# Nanobody edits against the DUF3471 domain-containing protein of *Pontibacter aydingkolensis*

The target is the DUF3471 domain-containing protein from *Pontibacter aydingkolensis*, and the binder is a nanobody. Residues in both are numbered sequentially along the chains shown.

Target sequence: MRTNATQLARYAGEYQVAPKMSFIVKVNGSQLFVEAPGQDKFEVFPEAEDKLFVKVAPAQVTFEKDENGQIAKMNLHHGGRAMPAKKIN

Starting nanobody, the first incumbent: QVQLVETGGGLVQPGGSLKLSCAASGSNVSDYIMGWYRQAPGKQRELVATMFSGLTLYSEDSVKGRFTISRDNAKNTVYLQMNSLKPEDTAVYYCNARDTRNPDLDYWGQGTQVTVSS

Predicted structure:
């Protein structure tokens, strides 16, 4: 499955886990990166609609839409647990 | 609701190693963003490393390659393995737990002193 840069750009933004603790999702061409607080970027790769995986770890990222079809939340999945982060920008 | 107790601090020579432990009770560490912070005298508390459900989320640039956060679910304990210690690593180290389902709540341990000197 391939996703072009315009489709990936919809995921870009800031996703807050906690006060002052956010993941930043950035698009660079056809690549999507998730940047942890003060941390290295993780490249994520499309697996299905609104679902992406990390190649260097057994982790996945999913995005959820609100009732208007806009991306509202990101979830980081690891070890059978999900960490939700609300889109704030 | 979760209580955190740090142990494993002490005096060590430059280049030495220490392993800090953060024992949790009241809740499972895998349900939290677990973190290690440190505070040197006269400085603000700074984030050292964080982990969610076994995945390392953050490591401070000055400690990358030297410090590793890990966990033992059976003991409900999070660790900070500190190698190649330098005098600038001298600080009180604190464990923190933040519940992602209730992000206004975080919990702190009392801290453990690490002193790196000759």
């Amino acid at each position: 499955m391939r996703t072009n840069a315009t489709q990936l750009a919809r995921y870009a933004g800031e996703y807050q886990v906690a006060p002052k603790m956010s993941f930043i999702v950035k698009v660079n061409g056809s690549q999507l990166f998730v940047e942890a607080p003060g941390q290295d970027k993780f490249e994520v790769f499309p697996e299905a609609e609104d679902k992406l995986f990390v190649k260097v770890a057994p982790a996945q990222v999913t995005f959820e839409k609100d009732e208007n079809g806009q991306i509202a939340k990101m979830n980081l999945h690891h070890g059978g647990r999900a960490m939700p982060a609300k889109k704030i920008n | 609701q979760v209580q955190l107790v740090e142990t494993g601090g002490g005096l060590v020579q430059p280049g030495g190693s220490l392993k800090l432990s953060c024992a949790a009770s009241g809740s499972n560490v895998s349900d939290y963003i677990m973190g290690w912070y440190r505070q040197a005298p006269g400085k603000q508390r700074e984030l050292v490393a964080t982990m969610f459900s076994g995945l390392t989320l953050y490591s401070e640039d000055s400690v990358k390659g030297r410090f590793t956060i890990s966990r033992d679910n059976a003991k409900n304990t999070v660790y900070l393995q500190m190698n190649s210690l330098k005098p600038e690593d001298t600080a009180v180290y604190y464990c923190n737990a933040r519940d992602t389902r209730n992000p206004d709540l975080d919990y702190w341990g009392q801290g453990t002193q690490v002193t790196v000197s000759s």

The structures and binding effects described here were computed, not measured; however plausible, they remain predictions.

## CDR1 and CDR2 around Arg81

The first mutant combined two edits, Asp31 to Leu in CDR1 and Phe52 to Tyr in CDR2. In the starting design, the binder's Asp31 formed a salt bridge with the target's Arg81, while Phe52 lay against Arg81, Ala82 and Met83. The pair was predicted to weaken binding, and the incumbent stayed as it was. Neither new side chain could be placed with confidence, so the contacts do not show how the interface changed. Leucine has no charge with which to pair with Arg81, which probably contributed, but the two edits were not separated.

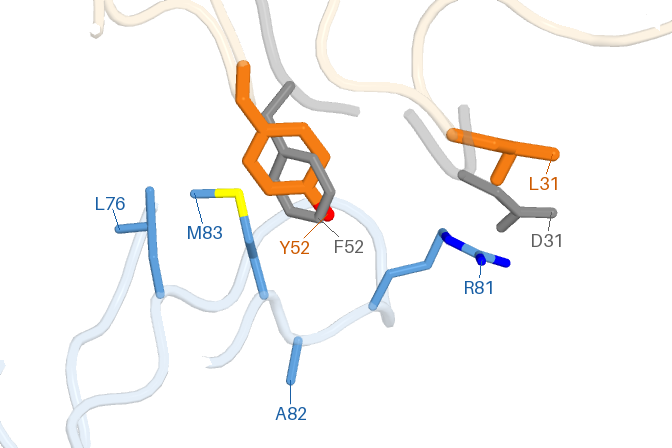
Close-up of Phe52 to Tyr and Asp31 to Leu, with the old side chains in gray, the new ones in orange and target residues Leu76, Arg81, Ala82 and Met83 in blue. Throughout, dashed lines are the polar contacts of just the one model drawn; the discussion ignores those that don't recur across predictions.

The next mutant carried a single edit in CDR1, Ser30 to Asp. The serine rested against the target's Arg81, next to the salt bridge made by Asp31. This edit was predicted to strengthen binding, and Asp30 was carried forward in a new incumbent. The aspartate still lay against Arg81, with no new type of contact modelled. The likely reason is charge: a second acidic side chain close to a basic one should add attraction even without a defined salt bridge.

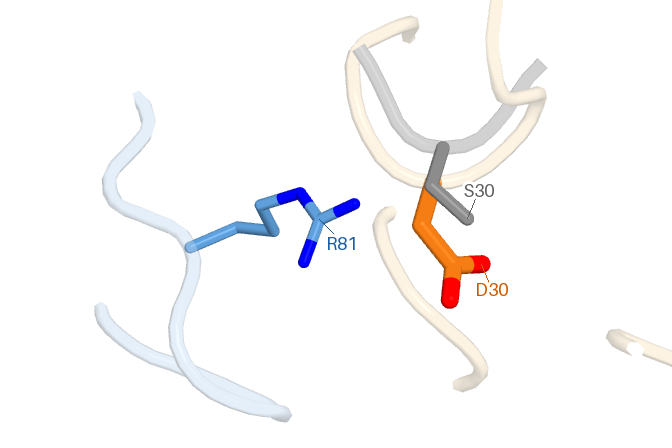
Close-up of Ser30 to Asp beside target residue Arg81.

Three edits came together in the third mutant: Phe52 to Tyr and Tyr58 to Lys in CDR2, and Thr100 to Ser in CDR3. In the incumbent, Phe52 covered Arg81, Ala82 and Met83, Tyr58 sat against Pro37 and Gly38, and Thr100 touched Met83. Together the edits were predicted to weaken binding, and none was kept. Tyr52 held its predecessor's contacts and added a side-chain hydrogen bond to the backbone of Ala82. Lys58 reached the backbone of the target's Lys20 but kept only Pro37 from the earlier packing, and Ser100 merely grazed Met83 and Pro84. Asp30 also gained a hydrogen bond to Arg81 through its own backbone. The added polar contacts evidently did not make up for what was lost, perhaps because lysine offers no aromatic face to the proline. The share of each edit is unknown.

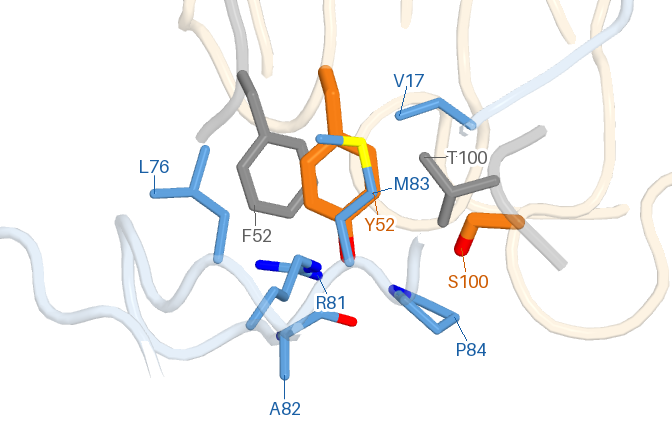
Close-up of Phe52 to Tyr and Thr100 to Ser, with target residues Val17, Leu76, Arg81, Ala82, Met83 and Pro84.

The fourth mutant paired Phe52 to Trp in CDR2 with Thr100 to Ala in CDR3. The phenylalanine lay over Arg81, Ala82 and Met83, and the threonine rested on Met83. The pair was predicted to strengthen binding, and both edits entered the incumbent. Trp52 kept all three of the old contacts and extended to Leu76 and His78, while Ala100 stayed against Met83. Nearby, the side chain of Ser53 gained a hydrogen bond to His78, and the backbone of Asp30 gained one to Arg81. The larger aromatic surface of tryptophan is a reasonable explanation, although this mutant alone cannot separate it from the change at position 100.

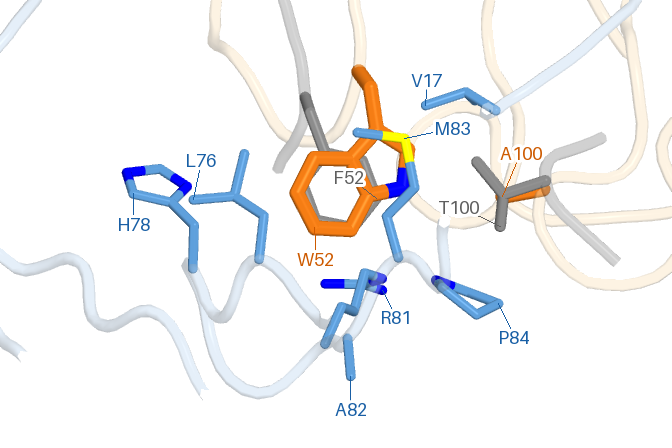
Close-up of Phe52 to Trp and Thr100 to Ala, with target residues Val17, Leu76, His78, Arg81, Ala82, Met83 and Pro84.

## From Met83 and His78 to the Pro37 loop

The fifth mutant changed one residue in each CDR: Ile33 to Pro, Leu55 to Tyr and Arg101 to Lys. Ile33 sat against the target's Met21 and Met83, Leu55 covered His78, and Arg101 made only slight contact with Ala82 and Pro84. The combination was predicted to weaken binding severely, so the incumbent was retained. None of the three replacements had a dependable position in the model, which leaves the loss unexplained by contacts. Proline is a plausible contributor, since it is rigid and offers less apolar surface than isoleucine, but the edits were not tested apart here.

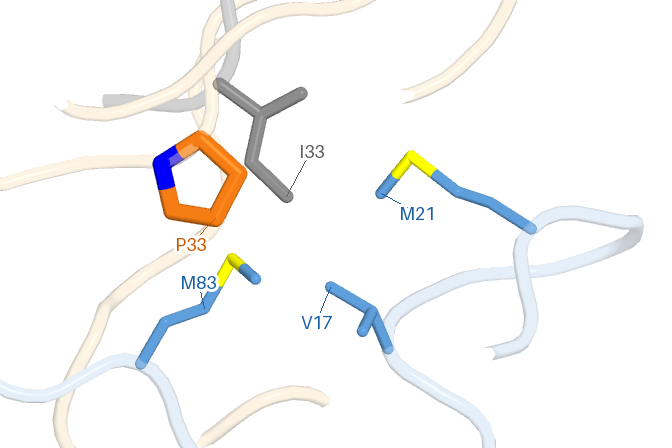
Close-up of Ile33 to Pro, with target residues Val17, Met21 and Met83.

Two CDR2 edits followed, Ser53 to Val and Thr56 to Pro. Ser53 was the incumbent's main polar link to His78: its backbone bonded to that residue, and its side chain bonded both to the histidine's backbone and to its side chain. Thr56 had no lasting contact with the target. The mutant was predicted to weaken binding, and neither edit was adopted. Val53 lay against His78 and Arg81, but all three hydrogen bonds were gone, while Pro56 remained without a lasting contact. Valine's side chain cannot form hydrogen bonds, which probably explains at least part of the loss.

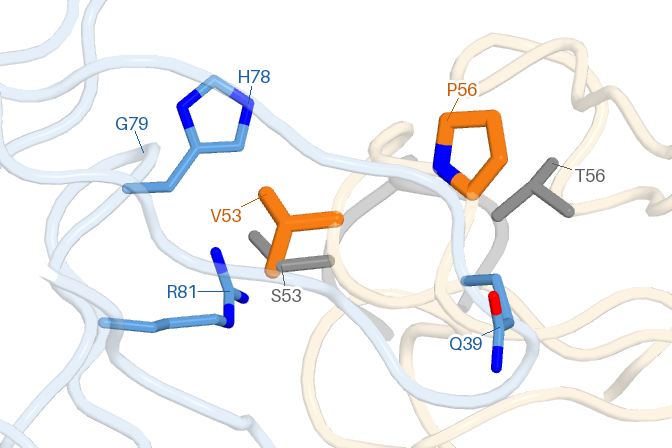
Close-up of Ser53 to Val and Thr56 to Pro, with target residues Gln39, His78, Gly79 and Arg81.

The seventh mutant joined Asp31 to Asn in CDR1, Leu57 to Lys in CDR2 and Arg101 to His in CDR3. Asp31 held its salt bridge with Arg81, Leu57 rested on Met83, and Arg101 only skimmed Ala82 and Pro84. This mutant was predicted to weaken binding by a large margin, and the incumbent stood. The model gave no reliable placement for the new side chains. The edits removed a negative charge facing Arg81 and brought a positive one toward an apolar methionine; both changes look unfavorable, though their effects cannot be divided.

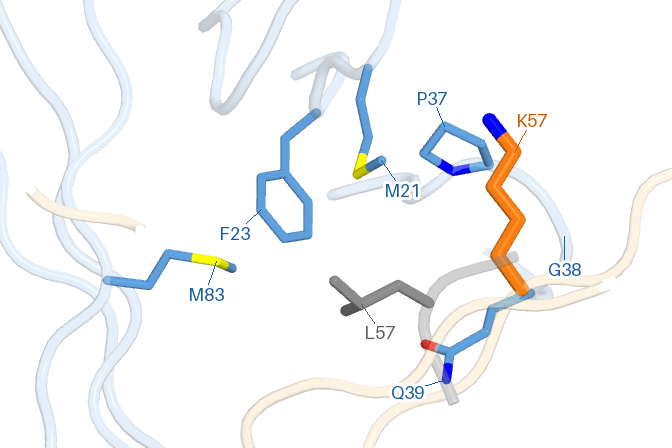
Close-up of Leu57 to Lys, with the variant laid onto the earlier design's pose and target residues Met21, Phe23, Pro37, Gly38, Gln39 and Met83.

The eighth mutant brought Thr56 to Pro back, now alongside Tyr58 to Phe in CDR2 and Asp106 to Gln in CDR3. Tyr58 lay against Pro37, whereas Thr56 and Asp106 had no lasting target contact. The set was predicted to strengthen binding, and all three edits were carried forward. Phe58 spread across Met21, Ser22, Phe23, Ala36 and Pro37. Pro56 brushed Gln39, and Gln106 still met nothing on the target. Ser59 gained a backbone-to-backbone hydrogen bond with Pro37 and a side-chain bond to the backbone of Gly38, and the side chain of Arg101 bonded to the backbone of Ala82. Ile33 lost its contact with Met21. Phenylalanine lacks tyrosine's polar hydroxyl, which may suit this largely apolar patch, but the gain belongs to the set.

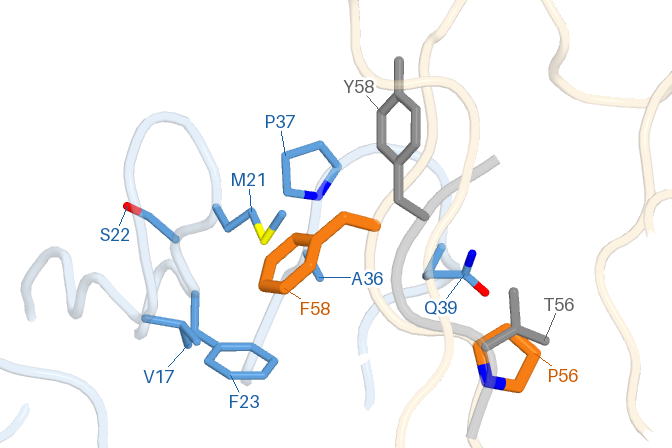
Close-up of Tyr58 to Phe and Thr56 to Pro, with target residues Val17, Met21, Ser22, Phe23, Ala36, Pro37 and Gln39.

## His78, Arg81 and the CDR3 edge

Leu55 to Tyr returned as the only edit in the ninth mutant. The leucine covered the target's His78. On its own the change was predicted to weaken binding, and Leu55 was kept. Tyr55 still lay against His78, as Ser53 now did too, but the side-chain hydrogen bond from Ser53 to the backbone of His78 disappeared, as did that from Arg101 to the backbone of Ala82. The bulkier tyrosine was probably accommodated at the expense of these polar contacts.

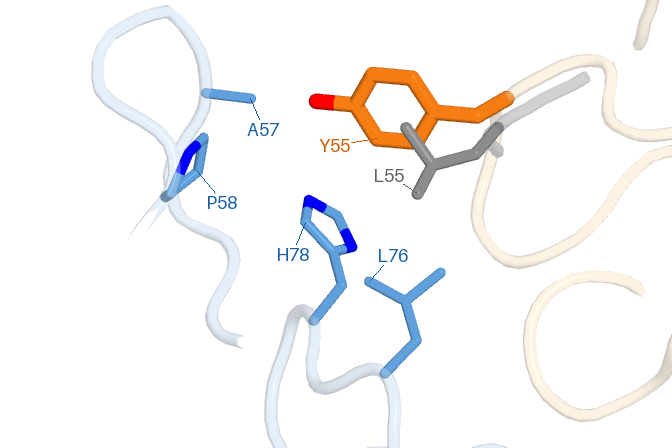
Close-up of Leu55 to Tyr, with target residues Ala57, Pro58, Leu76 and His78.

The tenth mutant altered all three CDRs: Asp30 to Glu, Pro56 to Ile and Arg98 to Asn. Asp30 made its backbone hydrogen bond to Arg81, Pro56 brushed Gln39, and Arg98 lay against Ala18. The three edits were predicted to weaken binding greatly, and the incumbent was unchanged. Glu30 kept the backbone bond and Ile56 the slight contact with Gln39, but Asn98 hardly reached Ala18. Ile33 regained Met21, while Phe58 lost Phe23, Ser59 lost its bond to Gly38 and Arg101 its bond to Ala82. Asparagine is shorter than arginine, which fits the thinner contact at Ala18, but the size of the drop cannot be pinned on any one edit.

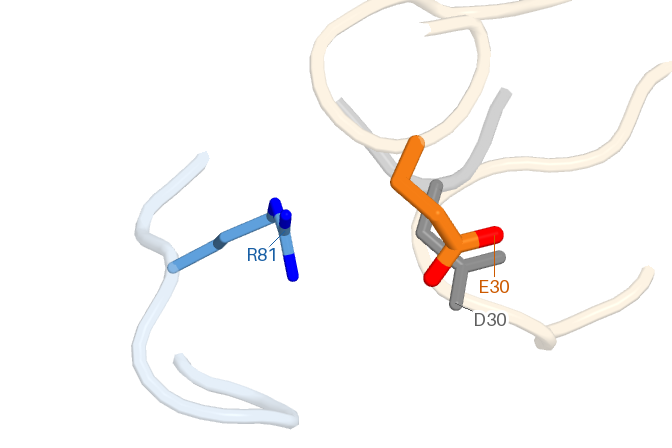
Close-up of Asp30 to Glu, with target residue Arg81.

Gly54 to Asp in CDR2 and Arg101 to Leu in CDR3 made up the eleventh mutant. Gly54 had no lasting contact with the target, and the side chain of Arg101 was hydrogen-bonded to the backbone of Ala82. The pair was predicted to weaken binding, and the incumbent held. Asp54 formed a hydrogen bond with His78, yet all three bonds from neighboring Ser53 to that histidine vanished. Leu101 only grazed Ala82 and Pro84. The aspartate seems to have taken over His78 at the expense of a richer set of contacts.

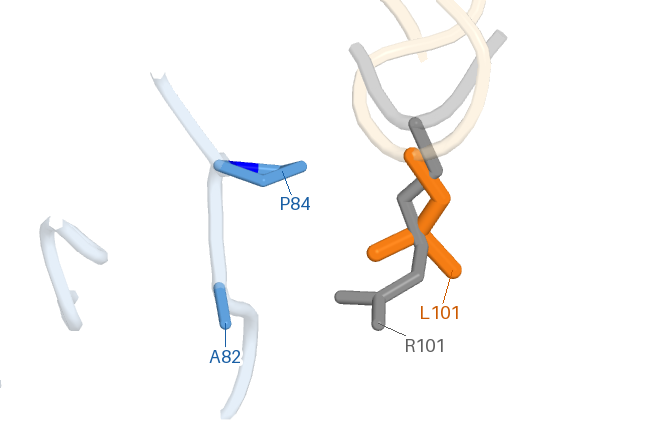
Close-up of Arg101 to Leu, with target residues Ala82 and Pro84.

Arg101 to Leu was then modelled alone, against the same incumbent and the same hydrogen bond to Ala82. It was predicted to leave binding essentially unchanged, and Arg101 was retained. Leu101 gave up the bond and settled against Pro84, so an apolar contact may have offset the lost polar one. The comparison also points to Gly54 to Asp as the main source of the previous mutant's predicted loss.

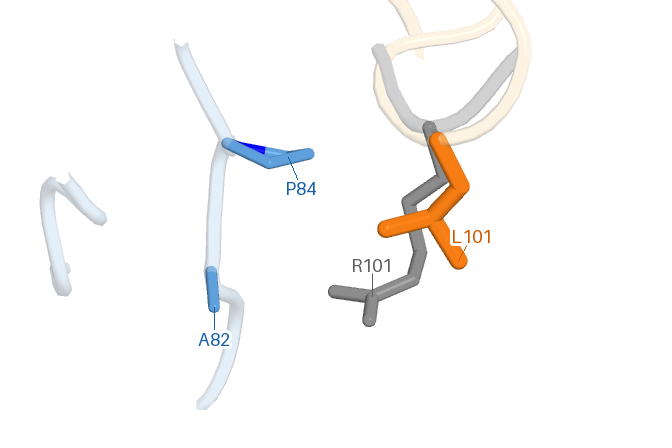
Close-up of Arg101 to Leu on its own, with target residues Ala82 and Pro84.

## Position 52 and the Met83 surface

The thirteenth mutant reversed two CDR2 residues to their starting identities, Trp52 to Phe and Phe58 to Tyr. Trp52 spanned Leu76, His78, Arg81, Ala82 and Met83, and Phe58 covered Met21, Ser22, Phe23, Ala36 and Pro37. The double edit was predicted to weaken binding sharply, and both incumbent residues stayed. Phe52 lost Leu76 and His78; Tyr58 kept only Pro37 and added Gly38. Hydrogen bonds from Asp30, Ser53 and Ser59 were also lost, while Pro103 gained contacts with Val17 and Ala18. The shrinking of apolar contact at both positions is the likely reason, with the shares unresolved.

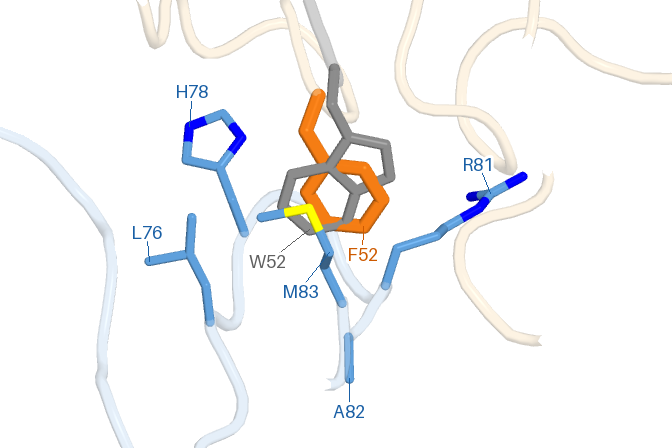
Close-up of Trp52 to Phe, with target residues Leu76, His78, Arg81, Ala82 and Met83.

Trp52 to Phe appeared again in the fourteenth mutant, this time with Ala100 to Thr. The tryptophan had the same broad contacts as before, and Ala100 rested on Met83. The predicted effect on binding was negligible, and the incumbent was kept. Phe52 again lost Leu76 and His78, and hydrogen bonds from Ser53 and Arg101 were lost, while Ser53 touched Arg81, Pro103 touched Ala18 and Thr100 stayed on Met83. These new contacts may have compensated. The result casts doubt on any large advantage of Trp52 over Phe, and makes Phe58 to Tyr the likelier cause of the preceding drop.

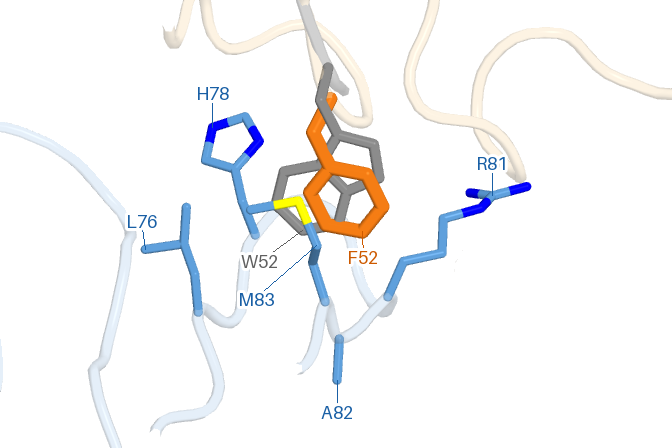
Close-up of Trp52 to Phe, from the mutant that also carried Ala100 to Thr, with target residues Leu76, His78, Arg81, Ala82 and Met83.

The fifteenth mutant carried only Leu57 to Asn, at the CDR2 position resting on Met83. This single edit was predicted to weaken binding drastically, and Leu57 was retained. The asparagine had no trustworthy placement, so its contacts cannot be described. A polar amide is a poor substitute for an apolar side chain against methionine, which is the probable reason.

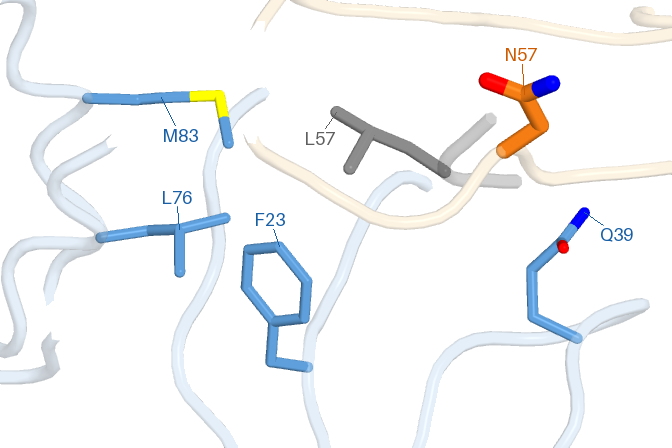
Close-up of Leu57 to Asn, with the variant laid onto the earlier design's pose and target residues Phe23, Gln39, Leu76 and Met83.

The sixteenth mutant combined Asn28 to Ser in CDR1 with Ala100 to Thr in CDR3. Asn28 skimmed Arg81, and Ala100 lay on Met83. No appreciable change in binding was predicted, and the incumbent remained. Ser28 and Thr100 preserved those contacts; Pro103 gained Ala18 while Arg101 lost its bond to Ala82. With so little altered at the edited positions, a neutral result is unsurprising.

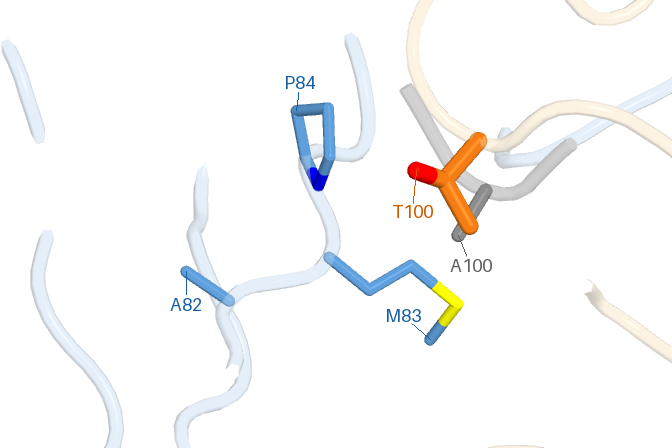
Close-up of Ala100 to Thr, with target residues Ala82, Met83 and Pro84.

## The final design

The best design was therefore the incumbent established by the eighth mutant. It differs from the start by Ser30 to Asp, Phe52 to Trp, Thr56 to Pro, Tyr58 to Phe, Thr100 to Ala and Asp106 to Gln. It was predicted to bind far more strongly than the starting nanobody, with moderate confidence in the modelled interface.

Final nanobody: QVQLVETGGGLVQPGGSLKLSCAASGSNVDDYIMGWYRQAPGKQRELVATMWSGLPLFSEDSVKGRFTISRDNAKNTVYLQMNSLKPEDTAVYYCNARDARNPDLQYWGQGTQVTVSS

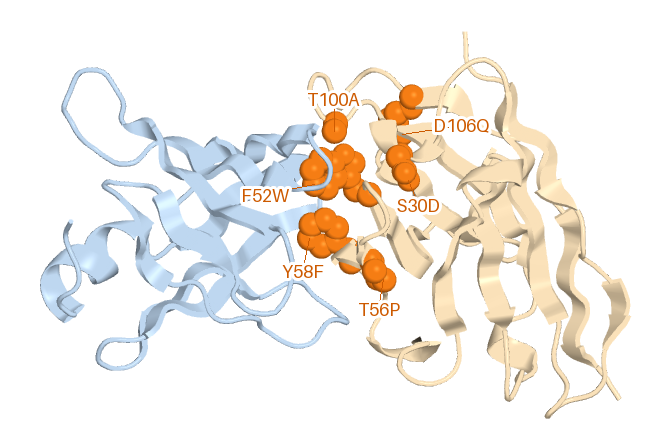
The whole final complex, with the target in pale blue, the binder in pale orange and the side chains that differ from the start shown as orange spheres.

## What this target wants from a binder

The predictions favor an apolar CDR2 set against the target's Met21, Phe23, Pro37 and Met83. Leucine at position 57 had the clearest support: asparagine alone was predicted to be very costly, and lysine appeared in another heavily weakened mutant. Phenylalanine at 58 looked better than tyrosine or lysine, though always alongside other edits. A broad aromatic residue suited position 52; tryptophan made more contacts than phenylalanine, but its advantage remained uncertain, and both mutants with tyrosine there were predicted to be weaker.

Around His78, the predictions favor leucine at 55, serine at 53 for its hydrogen bonds, and glycine at 54. Facing Arg81, they favor acidic residues at 30 and 31. Aspartate at 30 was supported by a single edit; the case for Asp31 rests on combined ones. Positions 100 and 101 appeared more tolerant: alanine and threonine at 100 performed similarly, as did arginine and leucine at 101.

What the predictions advise against is polar or charged replacement of Leu57, a bulkier residue at 55, and new polar groups that displace Ser53 from His78. An added hydrogen bond was no guarantee of a better design when it came with the loss of contacts already in place.